Engineer: A glutamine sits on a strand in the middle of this site, with an amide that can both give and accept hydrogen bonds. The target is a phage head closure protein from Bacillota, possibly just one domain, and the binder is a nanobody.

Target sequence: MIQNLKHESYNDGILKYGNIKSKYTEGRRKIGEEFIPKGQLFYTEMSSRDTDILQASSMGYVIDLKLKVPYRPNISSKDKVQINDNIYDIKKFDSAKKKEIYLYLQKVGV

Starting nanobody: QVQLQESGGGLVQAGGSLRLSCAASGSILSDNQVGWYRQAPGKQREFVAISDDDLIQYAGSVKGRFTISRDNAKNTVYLQMNSLEPEDTAVYYCNVLYDGKFYWGQGTQVTVSA

Modelled complex:
Amino acid sequence: MIQNLKHESYNDGILKYGNIKSKYTEGRRKIGEEFIPKGQLFYTEMSSRDTDILQASSMGYVIDLKLKVPYRPNISSKDKVQINDNIYDIKKFDSAKKKEIYLYLQKVGV
Amino acid sequence: QVQLQESGGGLVQAGGSLRLSCAASGSILSDNQVGWYRQAPGKQREFVAISDDDLIQYAGSVKGRFTISRDNAKNTVYLQMNSLEPEDTAVYYCNVLYDGKFYWGQGTQVTVSA
């Protein structure tokens, strides 16, 4: 069945975006890192296309997740993304006309 | 000393409606992201709705039935729940993202009978 243009939805999951901050003891010894959220968003998981995979390979990263979210003015390509207990780097940030953002994520520490 | 308190839960028959309230000390709800979550017995907490300035999002399972709204004068956020189903039975929590940290209420029980 051929359908007309579908309504887009951000219902595949939720992410948090923000910064990583180091934790210290009273003696200034680093004891870990903490994720500091700036916000959270529902997302749509997108399929990676062959061109996405080739570009990522040529630039030296792997696409673990490709996500679409609503535009927010306080999200930055330098933010980290947290989904469940996993932290991701934003390897590519594609924002078209302040409507939505495509995030190309690579898992940290794998 | 951010404190949140949910209220408005209770027992309702399937197809019924409830309005939950999330009240806070101070005026922190008017300017910050607020969320509603729920947790059914034996399940992980799941997201229900987000309100962040001009953005409102809902989980797919509640879209069209639940509506989040704010009353800034009362420093209160509401969750209007219509067409309730037994699967909506859970403890409902609100949270706020304030100064880089999520604060949570104690929760309010919602029970939907068949």

How do they meet?

Analyst: That glutamine is the target's Q40, and the binder's Q33 and Y37 hydrogen bond to it. Binder CDR2 reaches the target's F42, P70 and R72, while CDR3 lies against its K16, P37 and K38. Numbering runs sequentially along each chain, without an antibody scheme. Every structure and outcome here is a computer prediction, and none is measured.

Engineer: Trial 1 makes two swaps in the binder's CDR2, D52W and A59W. What happens?

Analyst: The pair comes out ahead in the prediction and becomes the working design. Position 52 trades its salt bridge and backbone hydrogen bond with the target's R72 for ring contacts with Y17, G39, R72 and N74. W59 covers target N11, G13 and F42, where alanine made only glancing contact. Burying more surface plausibly outweighs the lost bonds, including binder Q33's to the Q40 side chain, but neither swap can take sole credit.

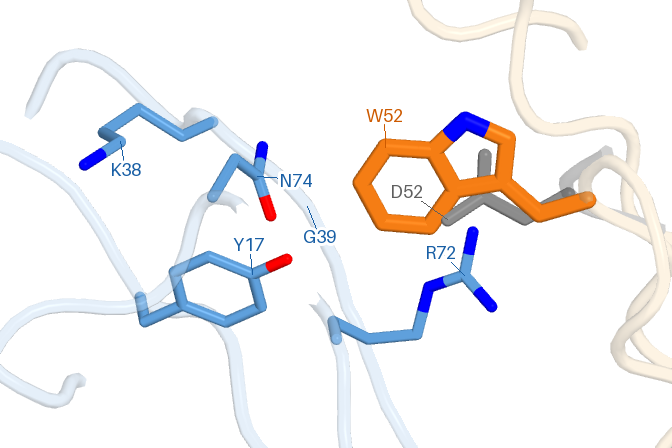
D52W beside target Y17, K38, G39, R72 and N74, with the old side chain gray, the new one orange and target residues blue. These views use one predicted model apiece and draw its polar contacts as dashes; a bond that most other predictions lack is treated as absent in the text.

Engineer: Trial 2 is G35T, in CDR1.

Analyst: It comes out ahead and joins the working design. Glycine had no lasting contact, whereas threonine hydrogen bonds to the target's Q40. Binder I50 loses touch with Q40, but a polar partner probably suits that amide better.

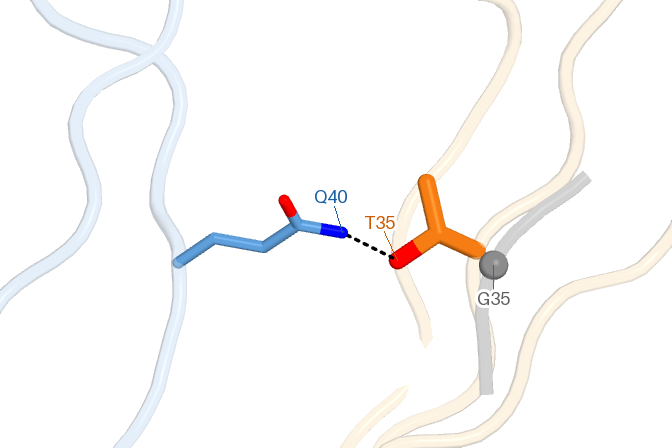
G35T with target Q40.

Engineer: What about I50G in trial 3?

Analyst: The prediction puts it behind. Isoleucine rested against the target's L41 and F42, and glycine reaches neither, likely leaving a gap beside these hydrophobic residues. A hydrogen bond appears between binder N95 and target Q40 without rescuing it.

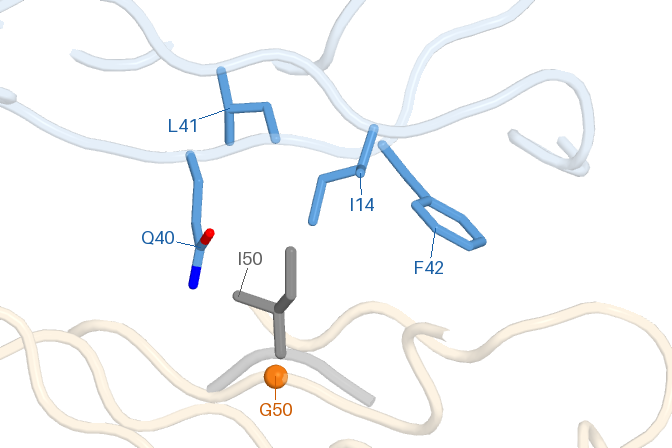
I50G with target I14, Q40, L41 and F42.

Engineer: Trial 4 pairs Q57Y with W59L.

Analyst: That comes out far behind. Q57 bonded to the target's F42 backbone and lay against F42 and P70. Tyrosine bonds to the Y10 backbone instead and leaves P70. Leucine only grazes the target's N11-to-G13 stretch that tryptophan covered, and binder I50 loses L41 and F42. Either swap could be responsible.

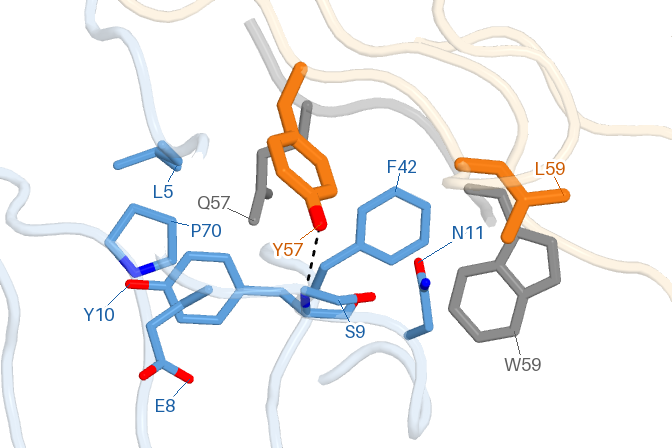
Q57Y and W59L with target L5, E8, S9, Y10, N11, F42 and P70.

Engineer: And Q57D with Y58A, in trial 5?

Analyst: They fall behind the working design. Aspartate is shorter than glutamine and has no side-chain donor, and the bond to the target's F42 backbone disappears. Position 58 loses its faint contact with target N11 and F42, and binder D53 loses a salt bridge to R72.

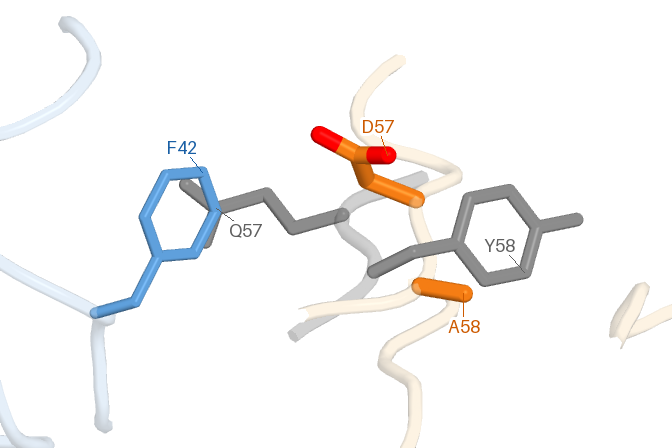
Q57D and Y58A near target F42, with the old binder laid onto the new pose.

Engineer: Trial 6 takes Y58A alone.

Analyst: It comes out behind too, so the previous loss needn't come from Q57D. Here tyrosine and alanine both just brush the target's N11 and F42, so contacts don't explain the result. Tyrosine may support the binder's own fold.

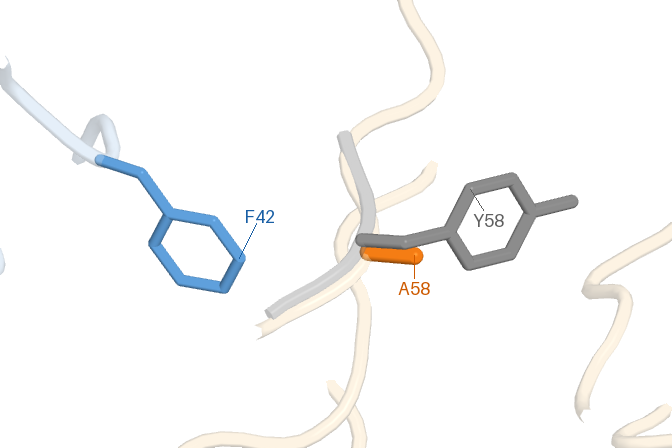
Y58A near target F42.

Engineer: Trial 7 moves to CDR3 with G100S and F102Y.

Analyst: The prediction is about level, so the working design stays. Serine, like glycine, skims the target's I36 and P37. Tyrosine keeps phenylalanine's contacts with K16, P37 and Q40 and adds a hydrogen bond to the Q40 backbone, which may only repay the cost of taking its hydroxyl out of water.

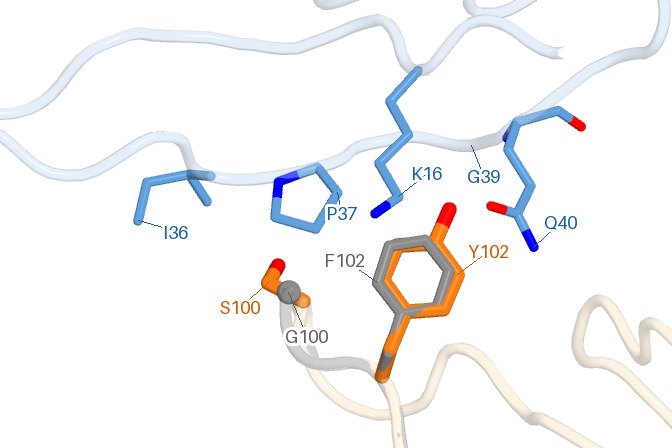
F102Y and G100S with target K16, I36, P37, G39 and Q40.

Engineer: How do T35S and L55Y fare in trial 8?

Analyst: Far behind in the prediction. Serine fails to keep threonine's bond to the target's Q40. Tyrosine retains leucine's contacts with P70 and R72, adds L41 and bonds to the F42 backbone. Meanwhile binder Q57 loses its own bond to that backbone, and I50 loses L41 and F42. The larger ring may displace its neighbours, though the serine could matter too.

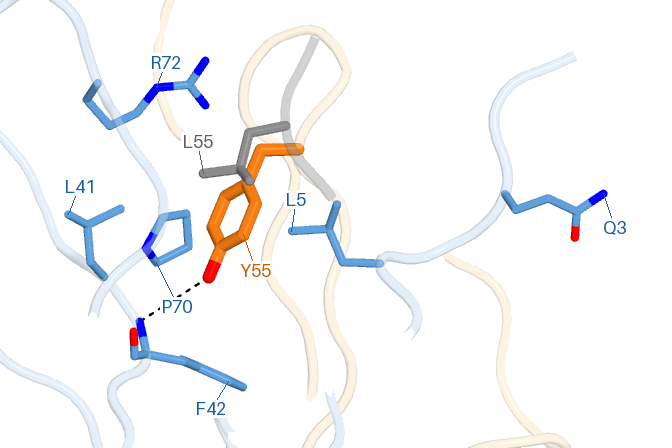
L55Y with target Q3, L5, L41, F42, P70 and R72.

Engineer: Trial 9 is I50F.

Analyst: This lands far behind. Phenylalanine keeps the target's L41 but loses F42. With glycine also trailing, I infer that the space suits a medium-sized, branched hydrophobic side chain.

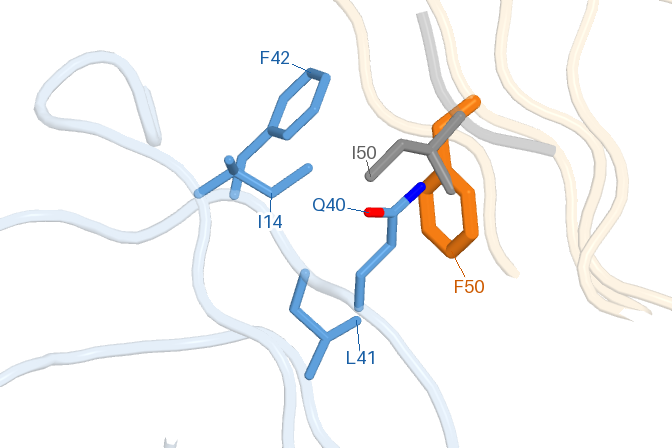
I50F with target I14, Q40, L41 and F42.

Engineer: What do D53F and F102W do in trial 10?

Analyst: They come out roughly even and aren't kept. Position 53 exchanges its salt bridge with the target's R72 for a slight touch, while tryptophan meets K16, P37 and Q40 just as phenylalanine did. Unless the effects cancel, that bridge is dispensable and position 102 accepts various aromatics.

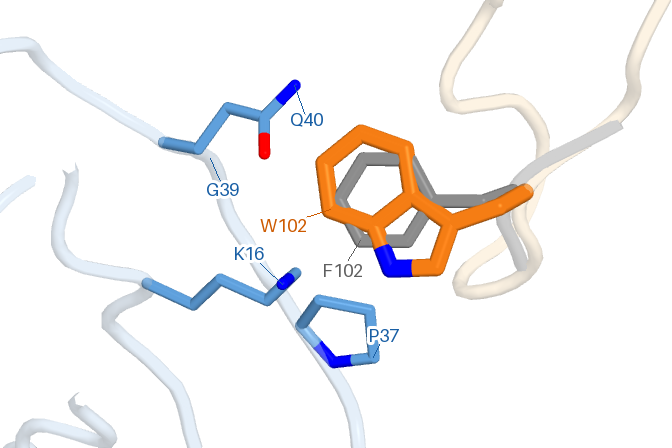
F102W with target K16, P37, G39 and Q40.

Engineer: Trial 11 combines D54S and Q57N.

Analyst: The combination comes out behind. Serine gives up D54's salt bridge to the target's R72. Asparagine still touches F42 but loses the backbone bond and P70, perhaps because its amide sits one carbon short. This trial can't separate the two losses.

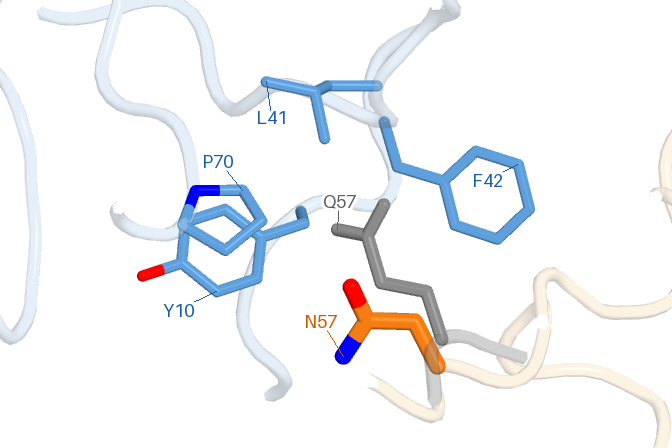
Q57N with target Y10, L41, F42 and P70.

Engineer: And G100M, in trial 12?

Analyst: Neither ahead nor behind, so glycine stays. Methionine settles against the target's I36, which glycine hardly reached, but this contact seems too peripheral to matter.

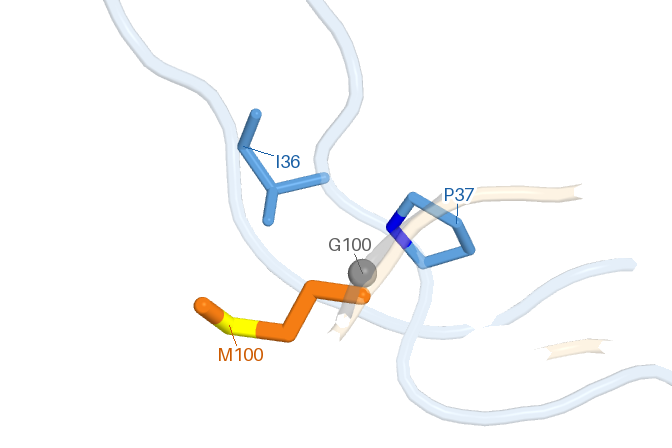
G100M with target I36 and P37.

Engineer: Trial 13 is D54Q.

Analyst: It finishes about level and isn't carried forward. The salt bridge to the target's R72 goes, with no steady contact replacing it. Water may compete well for these charges. That points toward Q57N as the cost in trial 11, although serine and glutamine needn't behave alike at position 54.

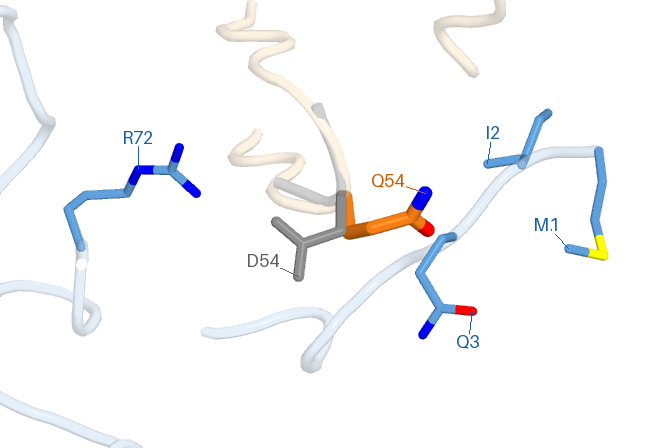
D54Q with target M1, I2, Q3 and R72.

Engineer: What comes of Y58N and W59I in trial 14?

Analyst: The prediction places them far behind. Position 58 remains in faint contact, while isoleucine gives up tryptophan's broad cover of the target's N11, D12, G13 and F42. A flat ring probably suits the backbone exposed around that glycine, but replacing Y58 can be costly by itself.

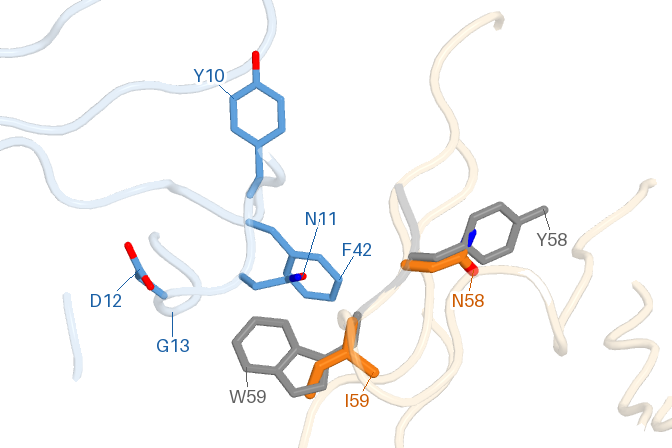
W59I and Y58N with target Y10, N11, D12, G13 and F42.

Engineer: Trial 15 has L55I and W59T.

Analyst: They come out far behind. Isoleucine keeps leucine's contacts with the target's P70 and R72, but threonine scarcely reaches N11 and F42, and binder W52 loses target N74. Each design that replaces W59 trails badly, which implicates the lost ring, though it is never changed alone.

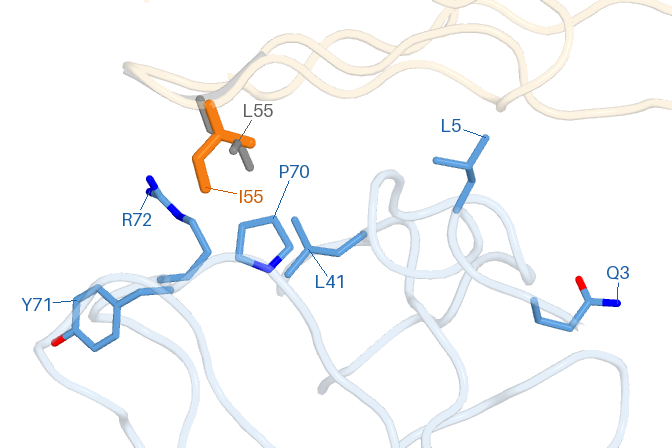
L55I with target Q3, L5, L41, P70, Y71 and R72.

Engineer: Trial 16 pairs Q33N in CDR1 with L97I in CDR3.

Analyst: These come out ahead and enter the working design. Asparagine keeps glutamine's bond to the target's Q40 backbone and also bonds to its side chain. Isoleucine holds leucine's contacts with P37, K38 and G39 and adds Q40. Both plausibly improve the fit there, so credit stays with the pair. Binder N95 bonds to Q40 too, but it also does so in level and trailing designs.

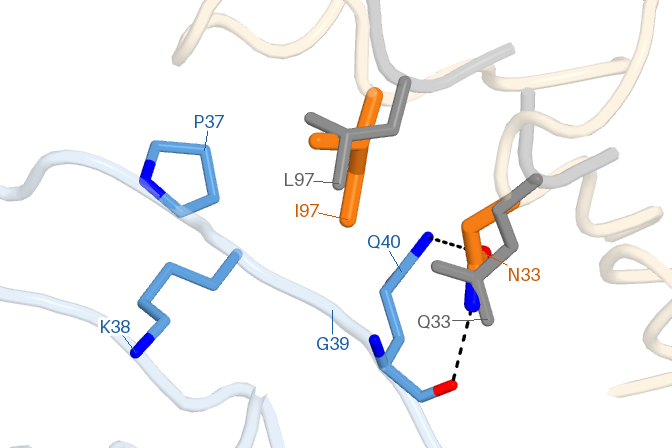
L97I and Q33N with target P37, K38, G39 and Q40.

Engineer: And L55W with N95Q, in trial 17?

Analyst: That design drops far behind. Tryptophan loses leucine's close fit against the target's P70 and R72 and only skirts Y71, R72 and K98. Q95 still bonds to target Q40, but the binder's N33 and Y37 lose their bonds to that side chain. The bulky ring or the longer amide may be disturbing the fit.

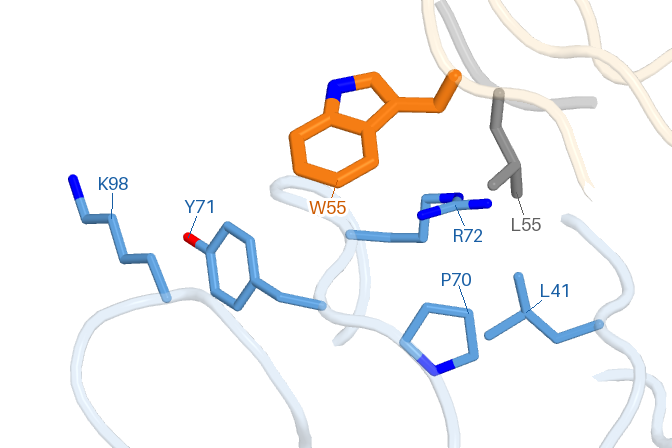
L55W with target L41, P70, Y71, R72 and K98.

Engineer: Which design is best overall?

Analyst: The one from trial 16, carrying Q33N, G35T, D52W, A59W and L97I. It comes out far ahead of the start, with a confidently predicted interface, though whether it really binds is unknown.

Final nanobody: QVQLQESGGGLVQAGGSLRLSCAASGSILSDNNVTWYRQAPGKQREFVAISWDDLIQYWGSVKGRFTISRDNAKNTVYLQMNSLEPEDTAVYYCNVIYDGKFYWGQGTQVTVSA

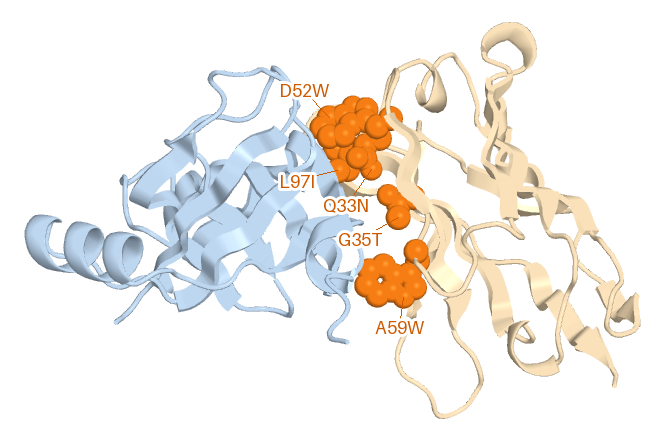
The final complex, with the target pale blue, the binder pale orange and side chains that differ from the start as orange spheres.

Engineer: So what does this target want from a binder?

Analyst: The predictions favor surrounding the target's Q40 with hydrogen-bonding partners: the binder's N33, T35, Y37 and N95. They favor broad rings at binder positions 52 and 59, covering the target's Y17-and-R72 patch and its N11-to-G13 stretch. Medium-sized aliphatic side chains suit binder positions 50, 55 and 97, against target L41 and F42, P70, and P37 respectively. Binder Q57 has the reach to bond to the F42 backbone, Y58 is worth keeping, and position 102 takes any of the aromatics tried.

They disfavor glycine or phenylalanine at binder position 50. Designs with large rings at 55, replacements at 57 or smaller side chains at 59 also trail, though always with a second swap present. A single salt bridge to the target's R72 appears expendable, and added contact from binder position 100 brings no predicted gain.